Engineer: The target is a nucleotidyltransferase family protein from Betaproteobacteria, or possibly one domain of it: MTSVREMQARHVSPVAKLMRWPAEAPQLDLRQWSILIGQARNGELLGQLRSRLAHAHMLDSVPAPARKHLEIAWQLSLRHREAVVWELKHIRNALAHLDLPVVILKGAAYCLSDNAAARGRVFNDVDIMVPATSIRQVEDSLVHAGWIPQITNEYDQRYYRRWMHEIPPLEHKSRGTVIDVHHTIVPPTSGIVPDPASLLAHSIQVDNTELPGFLVLSPEDMVLHSAAHLFFNEFYKGLRDLHDLHCLLDSFSGTAGFWARLLPRADELSLTVPLNDALHYCNMMFGTPIPDEVLHVLPSRRQSGLSGSPRAWVLDQMFLPDHPSTSSPGVKAARWMAFVRSHWLRMPIHLLLFHLISKSLRRDTA

The starting design is a 73-residue minibinder: SKKKLIKRYENAVTMFRLFVGAYAFVKSDEQEYKDAGITPKKKYERYDELINAIIKVIKLLEKKIKKLKKELQ

The predicted pose of the binder on its target:
Amino acid sequence: MTSVREMQARHVSPVAKLMRWPAEAPQLDLRQWSILIGQARNGELLGQLRSRLAHAHMLDSVPAPARKHLEIAWQLSLRHREAVVWELKHIRNALAHLDLPVVILKGAAYCLSDNAAARGRVFNDVDIMVPATSIRQVEDSLVHAGWIPQITNEYDQRYYRRWMHEIPPLEHKSRGTVIDVHHTIVPPTSGIVPDPASLLAHSIQVDNTELPGFLVLSPEDMVLHSAAHLFFNEFYKGLRDLHDLHCLLDSFSGTAGFWARLLPRADELSLTVPLNDALHYCNMMFGTPIPDEVLHVLPSRRQSGLSGSPRAWVLDQMFLPDHPSTSSPGVKAARWMAFVRSHWLRMPIHLLLFHLISKSLRRDTA
Amino acid sequence: SKKKLIKRYENAVTMFRLFVGAYAFVKSDEQEYKDAGITPKKKYERYDELINAIIKVIKLLEKKIKKLKKELQ
Repeated sequence: MTSVREMQARHVSPVAKLMRWPAEAPQLDLRQWSILIGQARNGELLGQLRSRLAHAHMLDSVPAPARKHLEIAWQLSLRHREAVVWELKHIRNALAHLDLPVVILKGAAYCLSDNAAARGRVFNDVDIMVPATSIRQVEDSLVHAGWIPQITNEYDQRYYRRWMHEIPPLEHKSRGTVIDVHHTIVPPTSGIVPDPASLLAHSIQVDNTELPGFLVLSPEDMVLHSAAHLFFNEFYKGLRDLHDLHCLLDSFSGTAGFWARLLPRADELSLTVPLNDALHYCNMMFGTPIPDEVLHVLPSRRQSGLSGSPRAWVLDQMFLPDHPSTSSPGVKAARWMAFVRSHWLRMPIHLLLFHLISKSLRRDTA
Repeated sequence: SKKKLIKRYENAVTMFRLFVGAYAFVKSDEQEYKDAGITPKKKYERYDELINAIIKVIKLLEKKIKKLKKELQ
């Protein structure tokens, strides 16, 4: 009785539905708005929702209490965007003497490139990628300019450097801003190692007179990084990250040759699996326009009956907002399994078991 | 008390079942990469034996829970 489209629709979040079809806004009553605002707040999507409703000329149809939440989040996003630009100027100044390539990643890159993914978005950290041989020089320069490791105890710092193969996030002593410094786009413990030199070689300069000297990833690599970041992790703000992917794909689809370059590039970087996941869920949640020839090669759709898929069961639930209205024992279980898998990729199994047992013992006080 | 002991065993069973499910997720993930022609460096061979041992522990705990609940009736 239930069609495949109807079955997939059960996993489509109410926030994603309204962002995809903002003209439905007048059909929602006050209770539905209250729940939807709570879902969007928990997903860090209020500003993005406001942007979509404004673009569709639907803000006046939003009840005043809900509209106030949307407008506050939008105004906050404008302040965050200004703060990112200011922070990038400080980073440029701190690193100028090194004369090395600095690639801006994630949300700050969306701001720098003026991409639709930045609209309405709040920004917590600035992420940069630099050559692996330059990591210590970059860390030293940032420390001299006032950034301090957030994790100060010796044991936790060794954990980051030894097991995560990263430096800890750095927080600026006076501004309180955080920078994450990377030399790759995939956790080293995943067993998949995209060539950092290839990523850097494909990086492009952004034409921005206020912020000269920064690179961003190529359009294809930006999508692939975002897909890998989302699907190799815990899905902490999974729907927000998926919306970023949707905006990138939609934006870049207008560029000649983008799709023709994307799939071969994913193959070259060994990221076809997270790309296929990203295309599937972006299309499912947001209706991302994907060419039919690309859709035909998506393994999860064409091969869905092969495996009796624990993977699909978990992933289908990762884009529901973390909110009581979308919670169930099954969703909680799926989220916990994703949490375990993300740590499984990052640490030896005996340490993972010890970590999980320790966490369970702490929870028994409830 | 027996009520507290049952709760502890039920929490342990839940944790172990979730871990077994996470392993099934990880193996399904690995199969997706194999189907795509990608061979990650990590292997799961020795983990199958660990998971089988955990499944045996789950079964033992479920028997103990059933017995304790019967004693409370």

How does it sit?

Analyst: Every structure and outcome here is computed from modelled interfaces, and none is measured. The binder's first helix lies along a largely nonpolar target surface that includes Trp336, Met337, Val340 and Trp344, with Arg311 and Arg341 nearby. Its second helix reaches the target's Trp344, Ile349 and Leu353. Residues numbered above 73 always belong to the target.

Engineer: Take F25M+E32Q. The binder's Phe25 rests against Arg311, Val314, Met337, Ala338 and Arg341, and Glu32 against Arg311.

Analyst: This candidate ranks lower. Met25 gains Leu315 but loses Met337 and Ala338, Gln32 adds Val273, and Ser28 loses its hydrogen bond to the Arg311 backbone. Losing either the ring or the charge could be responsible.

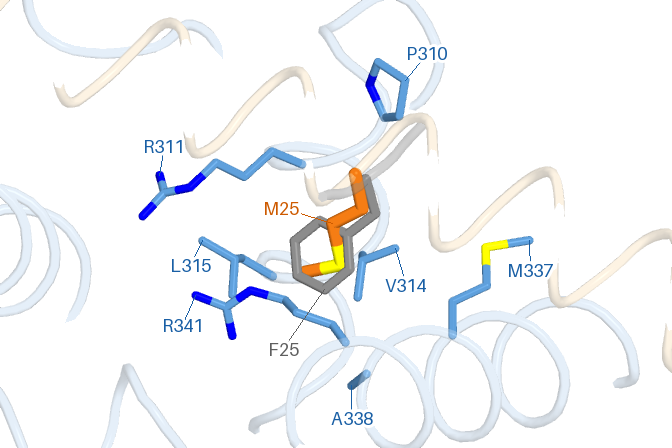
F25M near the target's Arg311, Val314, Met337 and Arg341, with the old side chain gray, the new one orange and target residues blue. Each close-up shows one of several predicted models, with close polar atoms joined by dashes; the text counts only contacts that most of the models share.

Engineer: What about A22E? Ala22 touches Met337 and Val340.

Analyst: Predicted affinity is about the same, so the start remains the working design. Glu22 keeps those neighbors and hydrogen-bonds to the Arg341 backbone, but the binder's Met15 and Phe19 give up some nonpolar contact. The gains and losses may cancel.

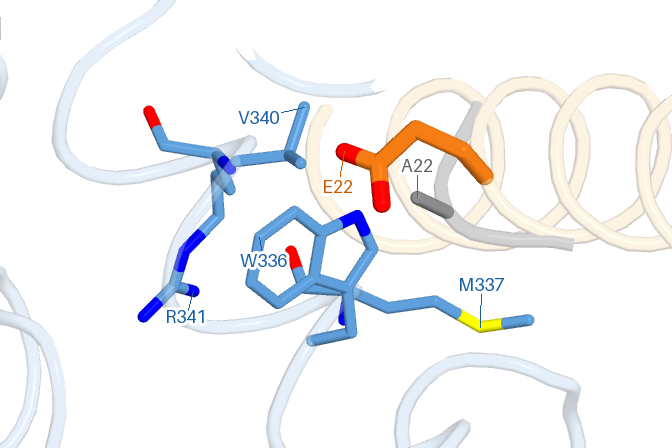
A22E beside the target's Met337, Val340 and Arg341.

Engineer: And A22L+L50F? Ala22 is again by Met337 and Val340, while Leu50, in the second helix, meets Leu353.

Analyst: The calculation favors this pair, and it becomes the working design. Leu22 extends to Trp336 and Trp344 as well, whereas Phe50 has no stable target contact. Leucine plausibly fills nonpolar space that alanine leaves open, though neither edit can be credited separately.

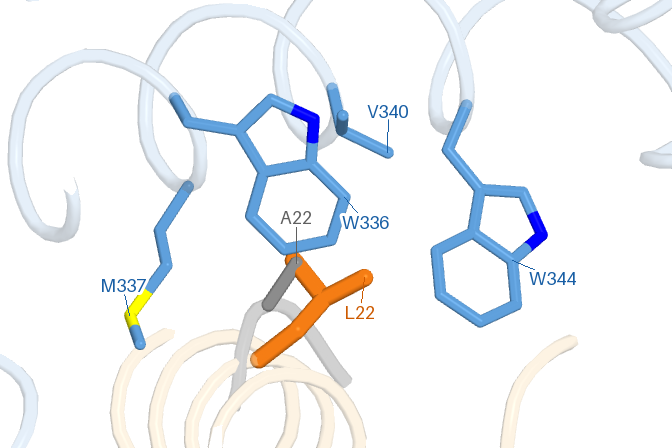
A22L among the target's Trp336, Met337, Val340 and Trp344.

Engineer: How does L18A+F25Y do? Leu18 lies against Ala333 and Trp336, and Phe25 now sits among Arg311, Val314, Met337 and Arg341.

Analyst: It ranks lower than the working design. Ala18 no longer reaches Ala333, while Tyr25 keeps the same partners as phenylalanine. The cost could come from the shorter side chain, from a hydroxyl in tight surroundings, or both.

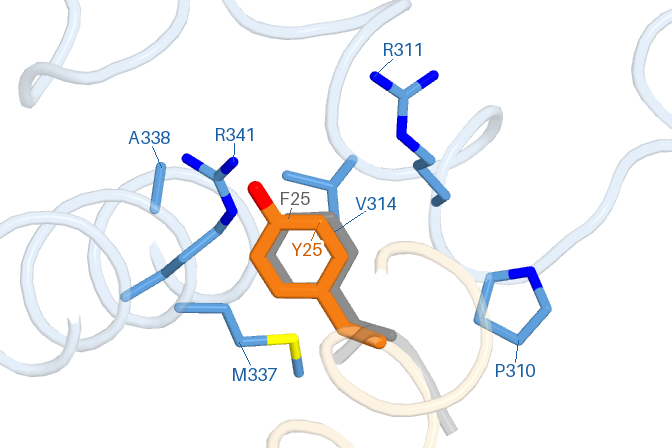
F25Y with the target's Arg311, Val314, Met337 and Arg341.

Engineer: Consider S28Y+Y47I. Ser28 touches Pro310 and Arg311 and hydrogen-bonds to the Arg311 backbone. Tyr47, on the second helix, leans on Trp344 and Ile349.

Analyst: Predicted affinity is lower. Tyr28 lies against Ser309 and Pro310 without that hydrogen bond, and Ile47 makes no lasting contact with the target. Each edit removes an interaction, so both may contribute.

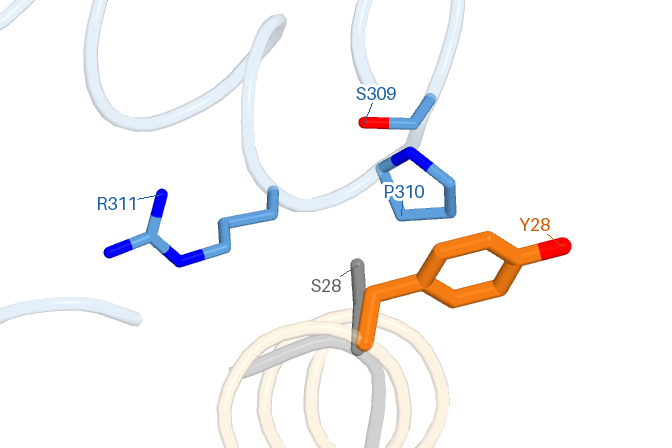
S28Y next to the target's Ser309, Pro310 and Arg311.

Engineer: What does F25I do alone? The phenylalanine spans Arg311, Val314, Met337 and Arg341.

Analyst: That candidate ranks far lower. Ile25 touches Pro310, Val314 and Met337 but neither arginine, and the binder's Phe19 and Leu22 come away from Trp336. Being nonpolar is apparently not enough: a flat ring can lie along arginine side chains in a way that short, branched isoleucine cannot.

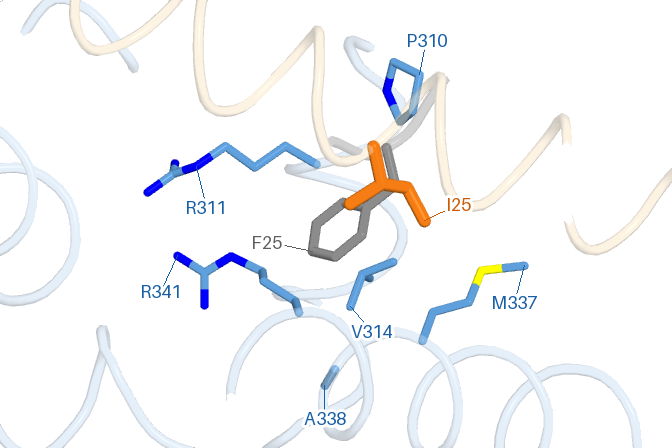
F25I among the target's Pro310, Arg311, Val314, Met337 and Arg341.

Engineer: Then Y47L, where the tyrosine contacts Trp344 and Ile349?

Analyst: It is disfavored by the calculation. Leu47 keeps Trp344 but loses Ile349, and the binder's Val26 parts from Arg341. Leucine may cover this patch less well than the longer tyrosine.

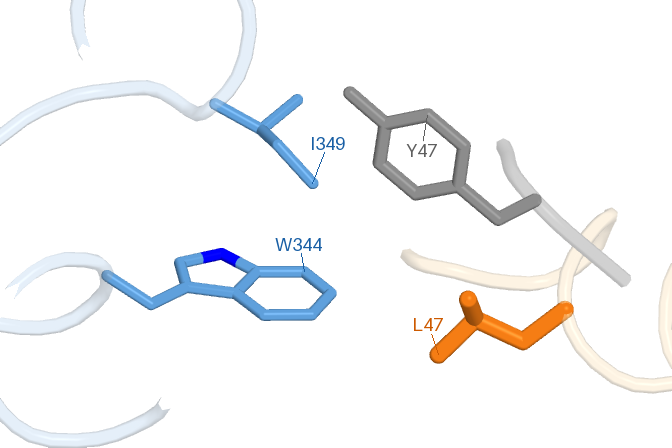
Y47L beside the target's Trp344 and Ile349.

Engineer: How about D29A+E32D? Asp29 forms salt bridges with Arg311 and Arg341, and Glu32 rests against Arg311.

Analyst: Predicted affinity is much lower. Ala29 only grazes Arg311, and although Asp32 forms its own salt bridge there, the link to Arg341 is gone. An acid placed between both arginines is probably hard to replace, but the paired edits leave that unproven.

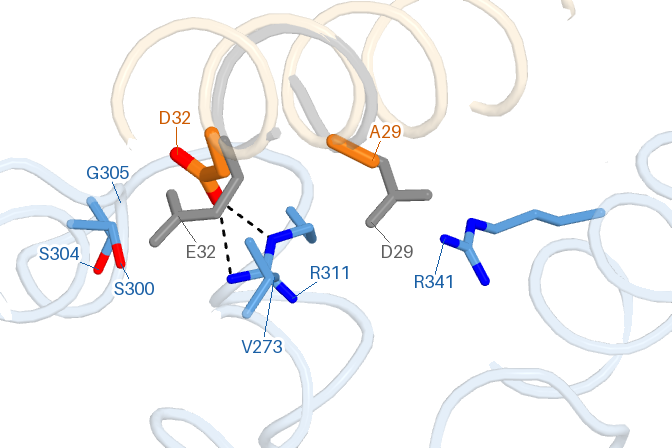
D29A+E32D near the target's Val273, Arg311 and Arg341.

Engineer: And S28R? That serine sits by Pro310 and bonds to the Arg311 backbone.

Analyst: The calculation strongly disfavors it. Arg28 still touches Arg311, but the hydrogen bond disappears and the binder shifts, taking Tyr47 off Trp344. As with tyrosine here, a bulky residue seems unable to reproduce serine's close approach to the backbone. Positive charge beside Arg311 may add to the cost.

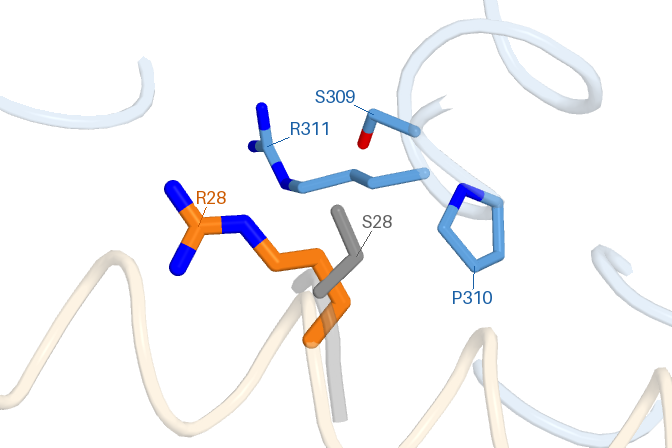
S28R by the target's Ser309, Pro310 and Arg311.

Engineer: What happens with L22F+Y33E? Leu22 contacts Trp336, Met337, Val340 and Trp344, while Tyr33 covers Ile192, Phe232 and Val273.

Analyst: The pair ranks lower. Phe22 keeps leucine's partners and adds Arg341, but Glu33 merely brushes Val273, and the binder repositions. Trading a ring for a charge on a nonpolar patch is a likely penalty, though crowding by Phe22 could also matter.

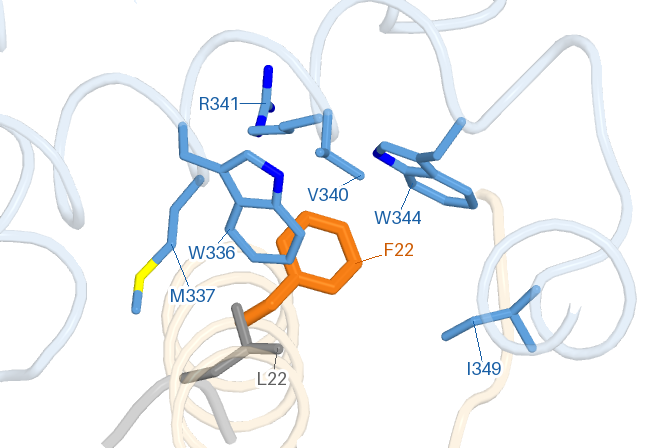
L22F among the target's Trp336, Met337, Val340, Arg341 and Trp344.

Engineer: Take L18D, at the leucine lying against Ala333 and Trp336.

Analyst: This one ranks far lower. Asp18 retains only Trp336, and the binder moves, separating Leu22 from Trp344. Like alanine, aspartate falls short of Ala333, and it probably pays extra for shielding a charge from water against a nonpolar surface.

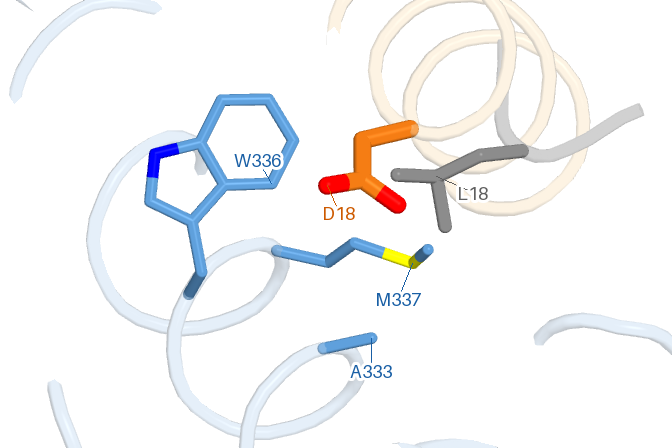
L18D near the target's Ala333, Trp336 and Met337.

Engineer: What about Y47F, which removes just the hydroxyl from the ring touching Trp344 and Ile349?

Analyst: Predicted affinity is lower. Phe47 keeps both partners, though Leu22 loses Trp344 and Val26 loses Arg341. The hydroxyl seems to matter, but it shows no hydrogen bond to the target, so the contacts don't explain why.

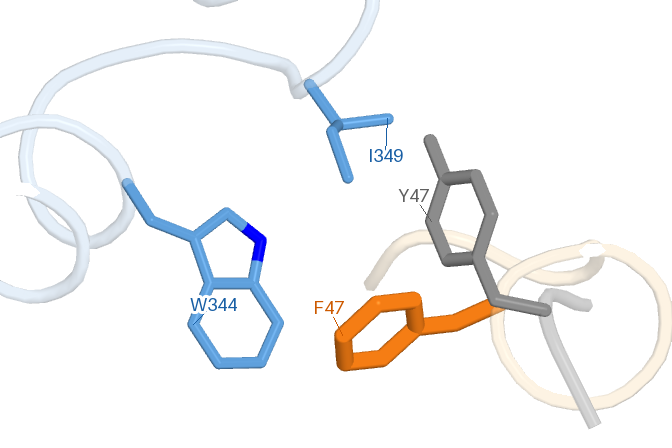
Y47F beside the target's Trp344 and Ile349.

Engineer: And F25Q, replacing the ring that lies among Arg311, Val314, Met337 and Arg341?

Analyst: It is strongly disfavored by the calculation. Gln25 touches only Val314. A flexible, polar side chain apparently cannot supply the broad surface that this site takes up.

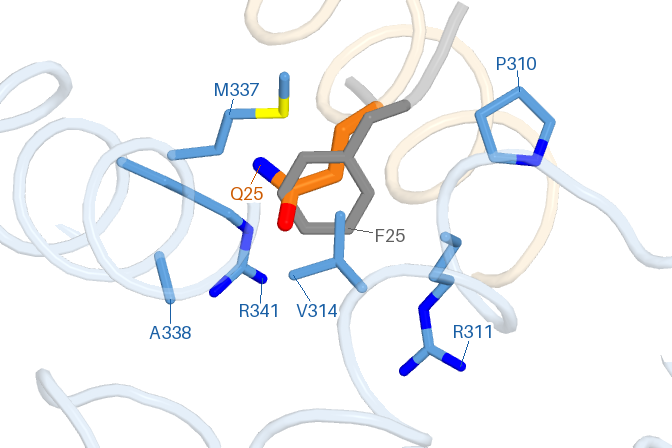
F25Q with the target's Arg311, Val314, Met337 and Arg341.

Engineer: How does F25P fare, at that same phenylalanine in the first helix?

Analyst: Predicted affinity is far lower. Pro25 reaches Val314 and Met337 but neither arginine, and the binder shifts, with Leu18, Phe19 and Leu22 all losing contacts. Besides being small, proline lacks a backbone NH and probably strains the helix.

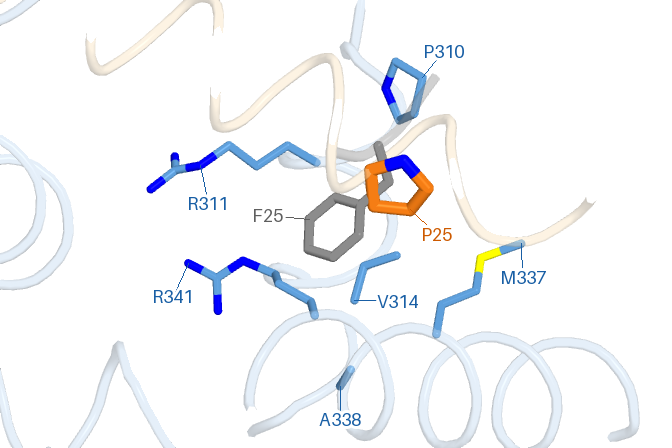
F25P near the target's Arg311, Val314, Met337 and Arg341.

Engineer: What of F25K, again exchanging the ring between Arg311 and Arg341?

Analyst: The candidate ranks much lower. The prediction settles on no reliable binding arrangement, so its contacts can't be described. Plausibly, lysine both gives up the ring's fit and is repelled by the arginines.

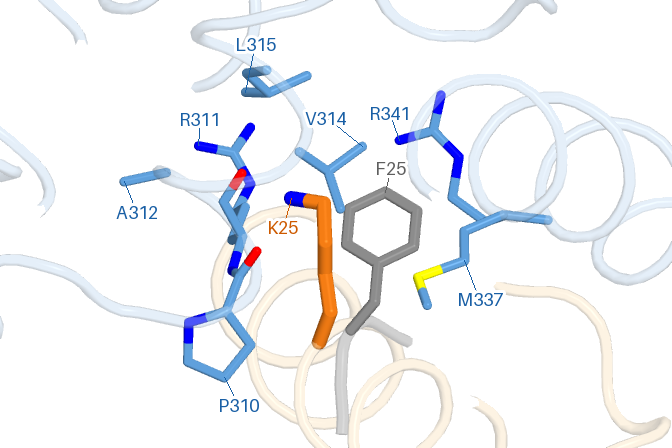
F25K laid onto the earlier design's pose, near the target's Arg311, Val314, Met337 and Arg341.

Engineer: Consider N11F. Asn11, early in the first helix, has no consistent contact with the target.

Analyst: It ranks higher and becomes the working design. Phe11 lies against Arg363, and the binder resettles so that Lys43 touches Gly191 and Ile192 and hydrogen-bonds to the Ser190 backbone. Meanwhile, Leu22 and Val26 leave Trp344. The ring may extend the interface, though the gain could also come from the new placement.

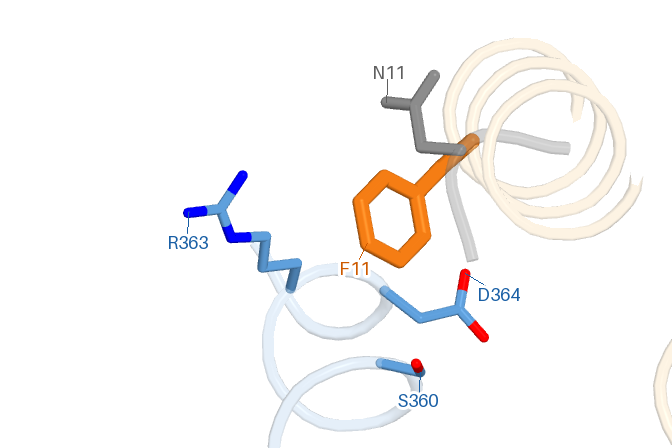
N11F, with the old binder laid onto the new pose, near the target's Ser360, Arg363 and Asp364.

Engineer: Which design is best overall?

Analyst: The one carrying N11F+A22L+L50F: SKKKLIKRYEFAVTMFRLFVGLYAFVKSDEQEYKDAGITPKKKYERYDEFINAIIKVIKLLEKKIKKLKKELQ

It ranks far higher than the start, and its interface is predicted with confidence. In this arrangement the binder's Phe50 nestles among Val340, Arg341, Trp344, Ile349 and Leu352, while Arg8 and Lys64 form salt bridges with Asp364.

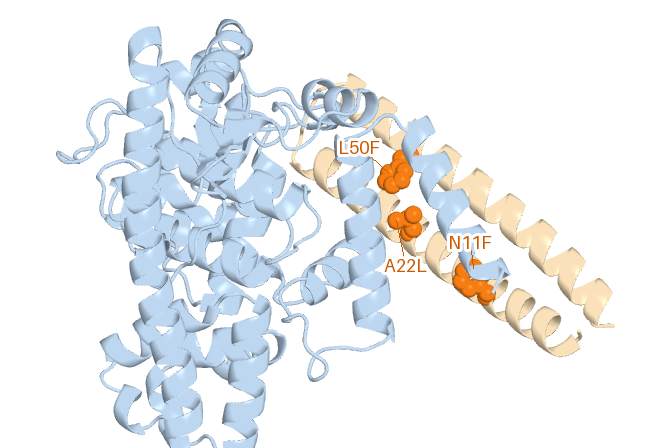
The final complex, with the target pale blue, the binder pale orange and side chains that differ from the start as orange spheres.

Engineer: So what does this target want from a binder?

Analyst: The predictions favor a helix with nonpolar side chains against the target's Ala333, Trp336, Met337 and Val340, and phenylalanine at binder position 25, between Arg311 and Arg341. They favor leucine at 18, a small hydrogen-bonding serine at 28, tyrosine at 47 by Trp344, and phenylalanine at 11 by Arg363. Support for Leu22, Phe50, an acid at 29 and a ring at 33 is less direct, since it comes from paired edits.

They disfavor giving up the ring at 25, placing an acid at 18, and adding bulk or positive charge beside Arg311. Even the modest change from tyrosine to phenylalanine at 47 lowers predicted affinity.